The target was a DUF503 domain-containing protein.

Target sequence: MLIGVLKIKFKLHAVFSLKEKRKIAQSLKQKIKNKYNIAIAEVNHQDSLDFLEFGIVTISNKMNQIESILKKVQNYIEAMSSEEIIEIHTDFFGY

Starting nanobody sequence: QVQLVESGGGLVQAGGTLKLSCAASGSTSDARALAWYRQAPGKQRELVASIYDDGDTDYADSVKGRFTISKDNAENTLYLRMNSLKPEDTAVYYCKAAYREGVRSVSYWGQGTQVTVSS

All structures and binding outcomes here were predicted by computation, and none has been measured.

With Tyr52Leu and Ala98Asp, the binder was predicted to grip the target far worse than the starting design. Tyr52 in CDR2 had rested against the target's helical Asn75, Tyr76 and Ala79, and Ala98 in CDR3 against its Glu78. The variant could not be placed reliably. Losing the broad ring or bringing an acid beside Glu78 could each explain this.

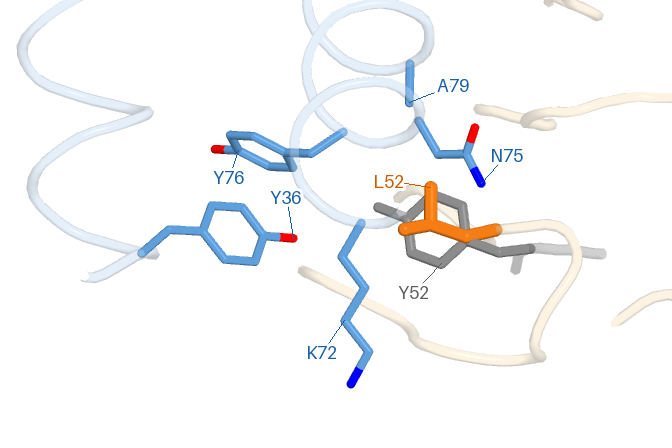
Tyr52Leu near target Tyr36, Lys72, Asn75, Tyr76 and Ala79, with the old side chain gray, the new one orange and target residues blue. Throughout, dashed lines are the polar contacts of just the one model drawn; the description keeps to bonds found in a majority of the models.

The Asp58Ser and Ser105Asp variant was modelled as engaging the target far less strongly than the starting design. Asp58 in CDR2 had formed a salt bridge with target Lys35, while Ser105 in CDR3 had hydrogen-bonded to target Glu78 and paired backbones with Ile85. Giving up a favorable charge pair while adding a repulsive one may have been responsible.

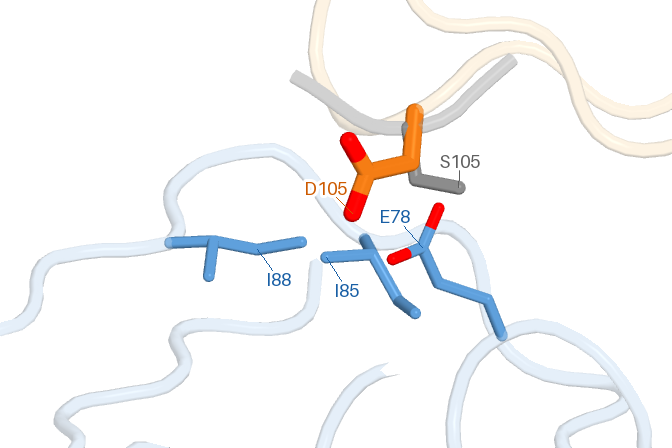
Ser105Asp beside target Glu78, Ile85 and Ile88.

Under Arg32Lys and Tyr52Arg, predicted binding was far worse. Arg32 in CDR1 had made a hydrogen bond to target Asn75 and a salt bridge with Glu78. Lysine keeps that charge but offers fewer hydrogen-bonding geometries, and arginine at 52 replaced a ring lying on the target helix with a flexible cation. No dependable structure emerged to separate these possibilities.

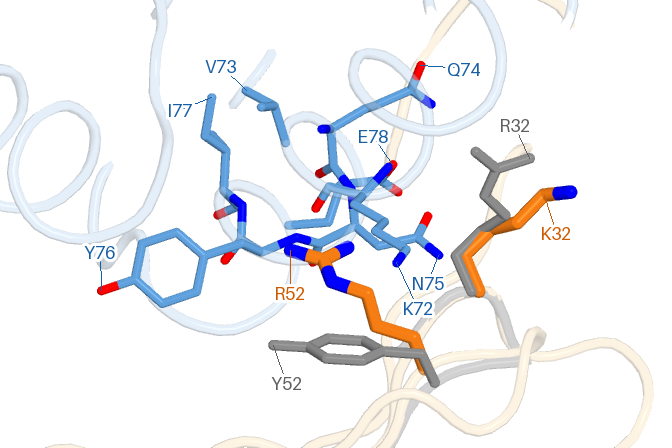
Tyr52Arg and Arg32Lys along target residues Lys72 to Glu78.

Ala98Ser with Tyr99Lys had essentially no expected effect on affinity. Ser98 gained a hydrogen bond to the backbone of target Glu78. Its CDR3 neighbor Tyr99 had only grazed Glu78, and Lys99 made no lasting contact. Framework Tyr37 lost its bond to the backbone of target Met80, so gains and losses may have cancelled. The starting design was kept.

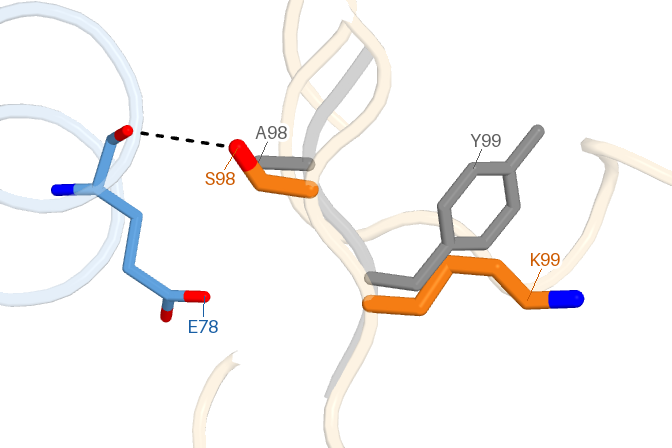
Ala98Ser and Tyr99Lys near target Glu78.

With Tyr52Leu and Lys96Ile, the binder's computed grip was far weaker. Lys96 in CDR3 had hydrogen-bonded to the target backbone at Glu78, Ala79 and Ser81, where the helix ends. Exposed carbonyls there suit an ammonium group, which isoleucine lacks, although the loss of the Tyr52 ring could also have contributed.

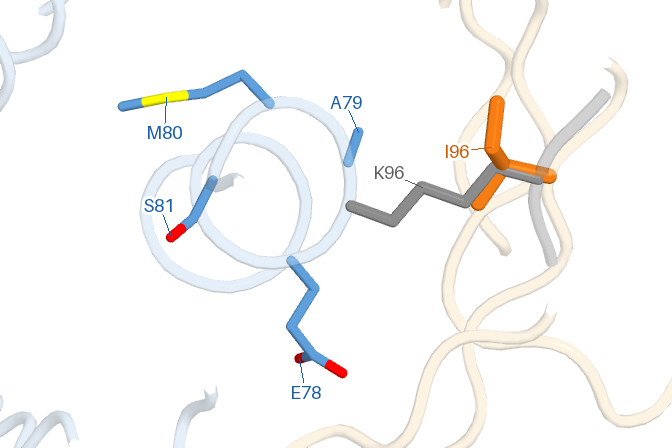
Lys96Ile beside target Glu78, Ala79, Met80 and Ser81.

The Tyr99Trp and Ser107Gly variant was predicted to engage the target much less strongly than the starting design. Both original CDR3 residues had merely brushed target Glu78, so the contacts did not explain the drop. A bulkier ring or a more flexible backbone might have altered the loop's shape.

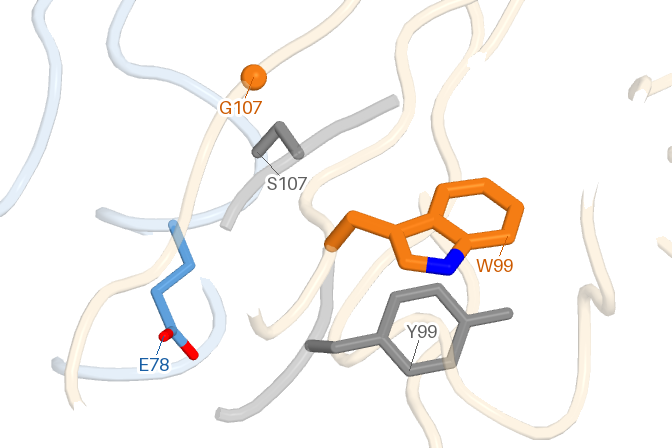
Ser107Gly and Tyr99Trp near target Glu78.

Under Arg104Glu and Ser105Glu, modelled binding was far worse. Arg104 in CDR3 had formed a salt bridge with target Glu84 and leaned on Ile86, while Ser105 had bonded to target Glu78. Both new carboxylates would have faced acidic partners, making repulsion a plausible reason that no convincing complex formed.

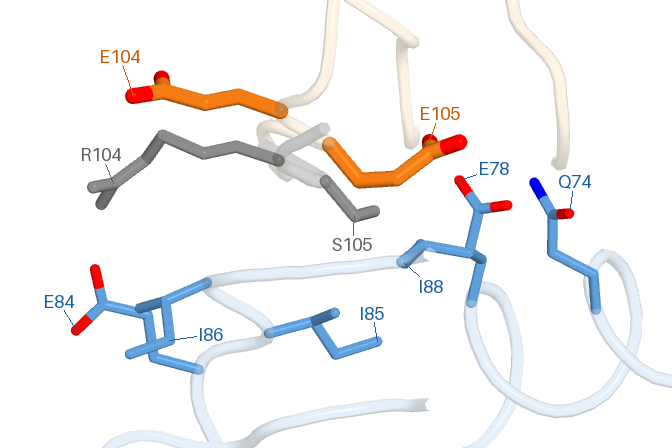
Ser105Glu and Arg104Glu with target Glu78, Glu84, Ile85 and Ile86.

The predicted effect of Thr28Ile and Val103Ile on affinity was beneficial. Position 28 in CDR1 had no stable target contact before or after. In CDR3, Ile103 retained valine's packing against target Glu87 and His89 and its backbone pairing with Ile88, while binder Arg32 lost its salt bridge to Glu78. The larger branched side chain may have fitted the strand more snugly, but the contacts showed no clear gain and neither mutation was tested alone. Both were carried forward in the best design so far.

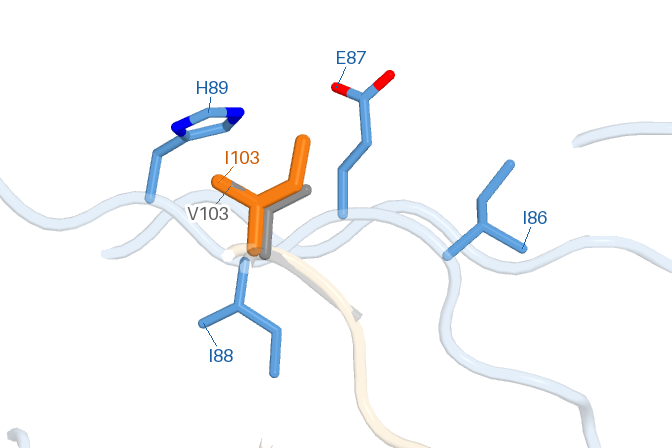
Val103Ile against target Ile86, Glu87, Ile88 and His89.

With Lys96Arg and Val106Ile, the binder was expected to grip far worse than the best design so far. Val106 in CDR3 had made no persistent contact, which put more suspicion on position 96. Arginine preserved the charge, but its wide, flat tip may not have fitted the target carbonyls that lysine had reached.

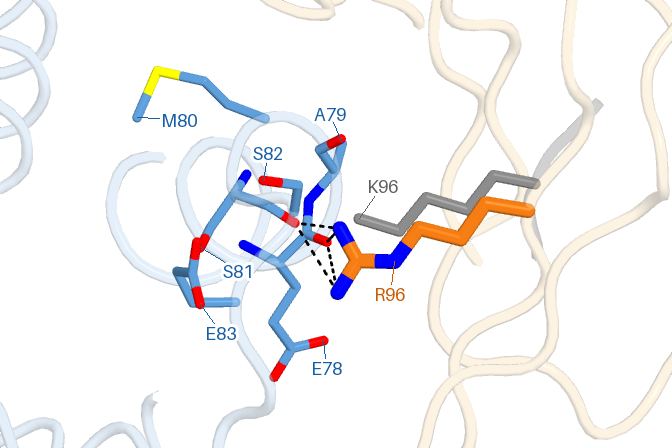
Lys96Arg beside target residues Glu78 to Glu83.

The Arg32Leu and Ile103Trp variant engaged the target far less strongly in the prediction, and its position was uncertain. Leucine could not supply Arg32's hydrogen bond to target Asn75. Tryptophan may also have been too bulky to lie over target Glu87 and His89 while keeping the backbone paired with Ile88.

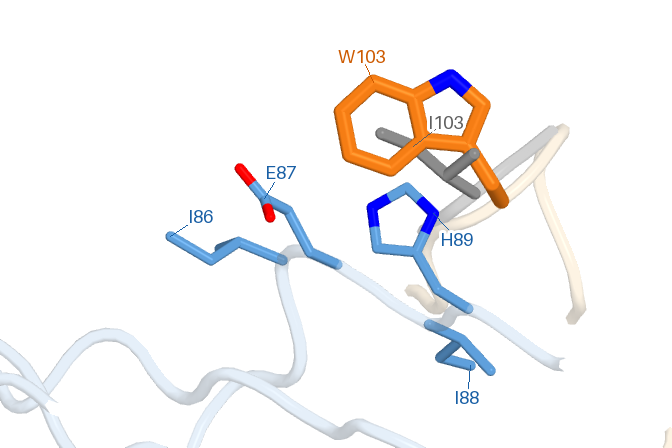
Ile103Trp against target Ile86, Glu87, Ile88 and His89.

Under Asp54Asn and Arg100His, computed binding was much worse. Arg100 in CDR3 had hydrogen-bonded to target Gln74 and the Ile88 backbone, and had also packed against Ile88. A shorter, rigid histidine may not have spanned those partners. Asp54 in CDR2 had lightly touched target Lys71 and Lys72, so neutralizing it could have removed some attraction too.

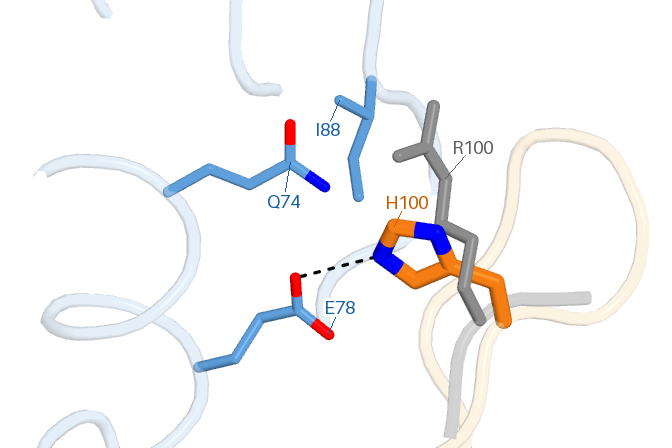
Arg100His near target Gln74, Glu78 and Ile88.

The expected effect of Tyr99Phe and Ile103Thr on affinity was detrimental. Phe99 skimmed target Glu78 just as tyrosine had. Thr103 kept the backbone bond to target Ile88 and the contact with His89 but no longer lay against Glu87, and binder Asp58 gained packing against Lys35. The smaller, more polar threonine perhaps covered the strand less well.

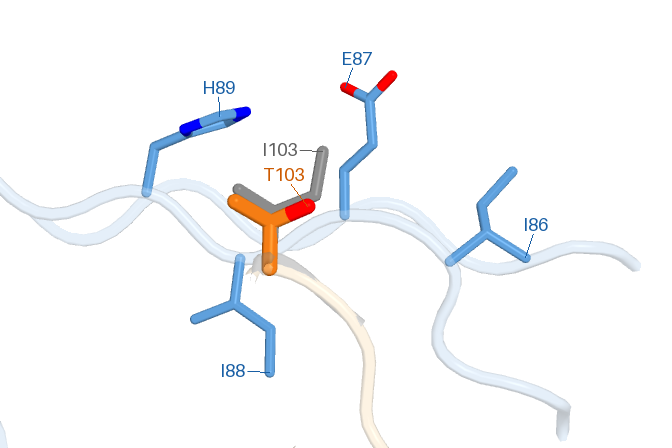
Ile103Thr against target Ile86, Glu87, Ile88 and His89.

With Arg104Tyr and Ser105Ile, the binder was predicted to hold the target far more weakly. Tyrosine could not reproduce the salt bridge to target Glu84, and isoleucine lacked a hydroxyl to offer Glu78. Despite the nearby target Ile85 and Ile86, this stretch seemed to need polar partners, or more room at binder position 105.

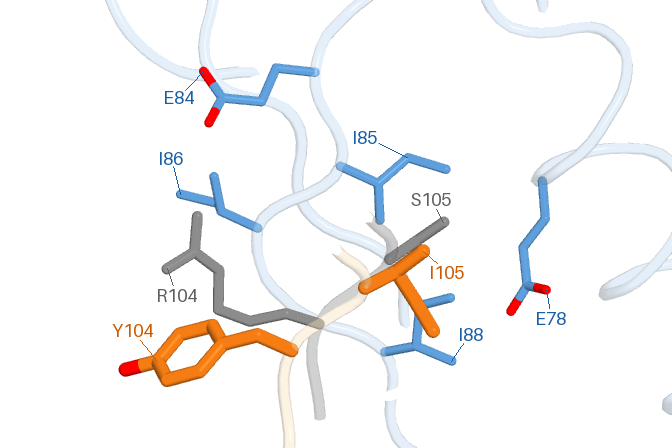
Ser105Ile and Arg104Tyr with target Glu78, Glu84, Ile85 and Ile86.

The Arg32Lys and Val106Glu variant was computed to engage far less strongly than the best design so far. Lysine may have failed to reproduce Arg32's contacts with target Asn75 and Glu78. Val106 had no steady contact to lose, but glutamate added negative charge to a loop that faced an acidic surface.

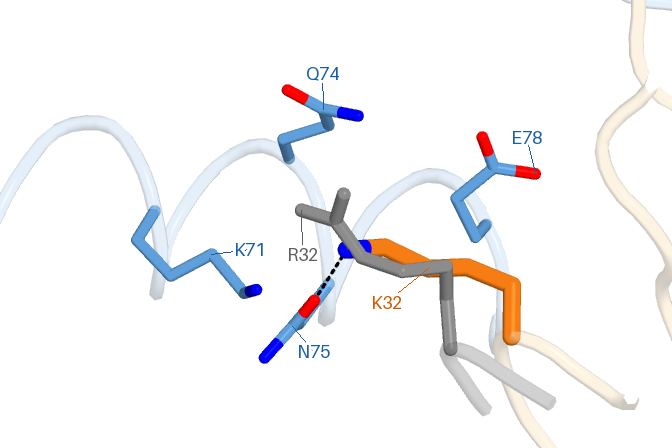
Arg32Lys near target Lys71, Gln74, Asn75 and Glu78.

Under Arg32Ser and Ser107His, predicted binding was about the same, and neither was kept. Ser32 hydrogen-bonded to target Glu78 instead of Asn75, and His107 reached target Ile85. Elsewhere in the binder, Ala33 gained contact with Glu78 and Arg100 lost its bond to the Ile88 backbone. Arg32 was therefore replaceable in this pairing, possibly because new contacts offset the old.

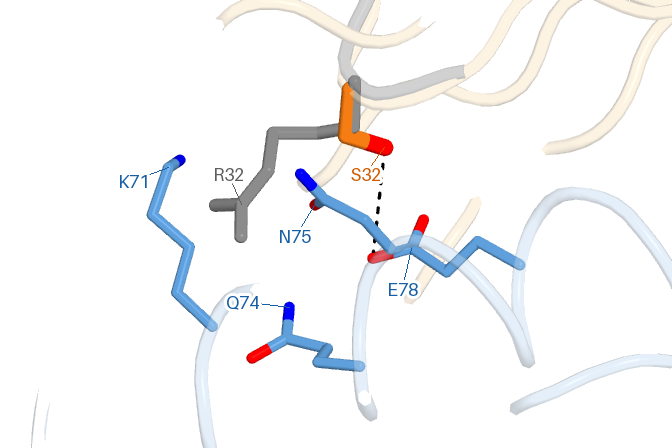
Arg32Ser near target Lys71, Gln74, Asn75 and Glu78.

The modelled effect of Arg32Lys and Ala98Ser on affinity was strongly detrimental. Both original residues had touched target Glu78, and Arg32 had bonded to Asn75. Ser98 had been tolerated earlier, whereas every Lys32 variant fared badly, making lysine the likelier cause. Without a trustworthy structure, it remained unclear why serine could serve at 32 when lysine apparently could not.

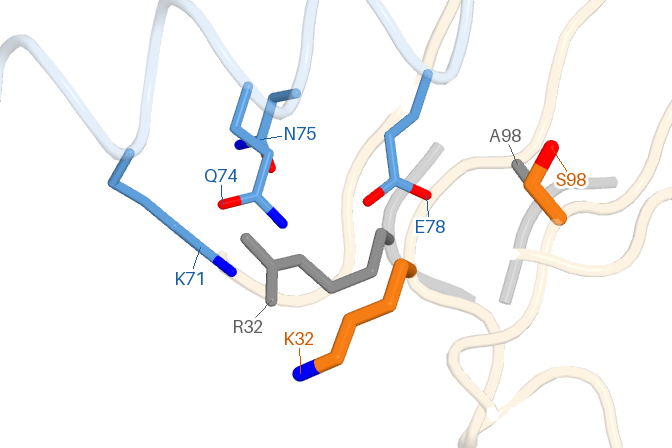
Arg32Lys and Ala98Ser with target Lys71, Gln74, Asn75 and Glu78.

With Ala33Gly and Asp54Met, the binder's predicted grip was far worse. Ala33 in CDR1 had sat against target Ala79, and glycine removed its methyl group and may have loosened the loop. Methionine took away the negative charge near target Lys71 and Lys72. Either loss could have mattered.

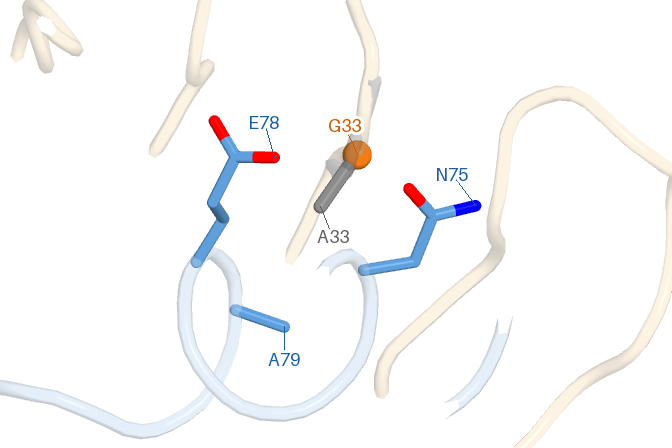
Ala33Gly beside target Asn75, Glu78 and Ala79.

The Ala98Ser and Arg100Gln variant was predicted to engage the target far more strongly than the best design so far. Ser98 stayed against target Glu78 and added a hydrogen bond to its backbone. Gln100 kept the bond to target Gln74 and the packing against Ile88, though not the bond to Ile88's backbone. Across the binder, Asp54 gained a salt bridge with target Lys72, Ala33 reached Glu78, and Arg32 shifted its packing from Glu78 to Gln74. Binder Ile103 and Ser105 stopped packing against Glu87 and Glu78, respectively. Since Ala98Ser had brought no gain in other pairings, glutamine or the combination may have let the interface settle differently. Both mutations were kept.

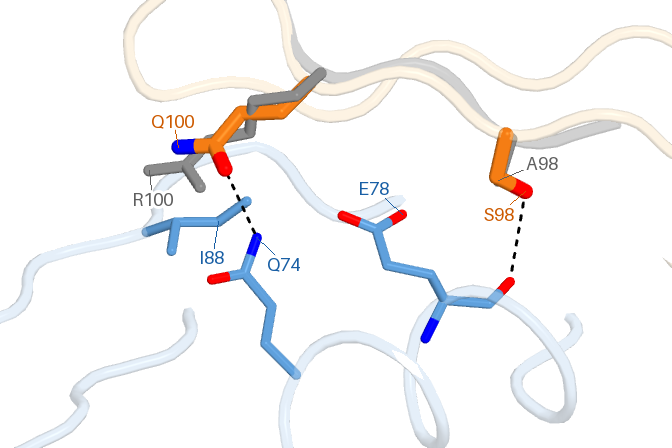
Arg100Gln and Ala98Ser with target Gln74, Glu78 and Ile88.

The best design overall carried Thr28Ile, Ala98Ser, Arg100Gln and Val103Ile. It was predicted to bind far better than the start, with moderate confidence in the modelled interface.

Final sequence: QVQLVESGGGLVQAGGTLKLSCAASGSISDARALAWYRQAPGKQRELVASIYDDGDTDYADSVKGRFTISKDNAENTLYLRMNSLKPEDTAVYYCKASYQEGIRSVSYWGQGTQVTVSS

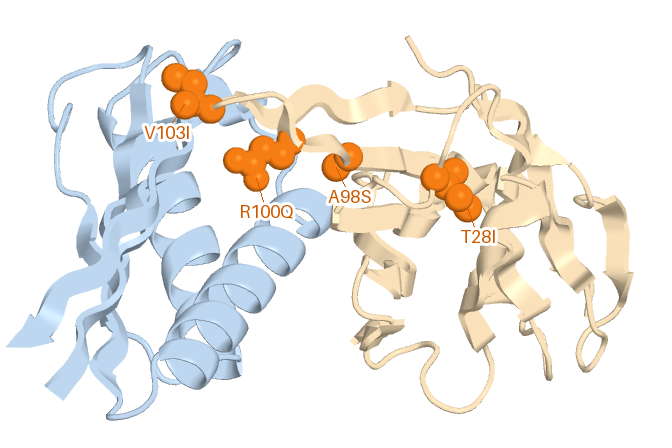
The whole final complex, with the target pale blue, the binder pale orange and the mutated side chains as orange spheres.

The predictions favored a binder that held both the target's helix and its neighboring strand. On the helix, this meant aromatic Tyr52 over target Asn75, Tyr76 and Ala79, with small Ala33 and Ser98 beside target Glu78. Binder Lys96 and Tyr37 bonded to the backbone at the helix end, Leu47 covered target Met80, and polar Arg32 and Gln100 met target Asn75 and Gln74. Binder aspartates 53, 54, 56 and 58 complemented target Lys71, Lys72 and Lys35. Along the strand, the favored binder paired backbones through branched, hydrophobic Ile103 and small, polar Ser105, with positive Arg104 facing target Glu84.

The predictions disfavored variants that put acids near target Glu78 or Glu84, replaced binder Tyr52 or Lys96, neutralized Asp54 or Asp58, enlarged Ser105, or used lysine at 32, histidine at 100, or tryptophan or threonine at 103. Because mutations always came in pairs, these single-position preferences remained inferences.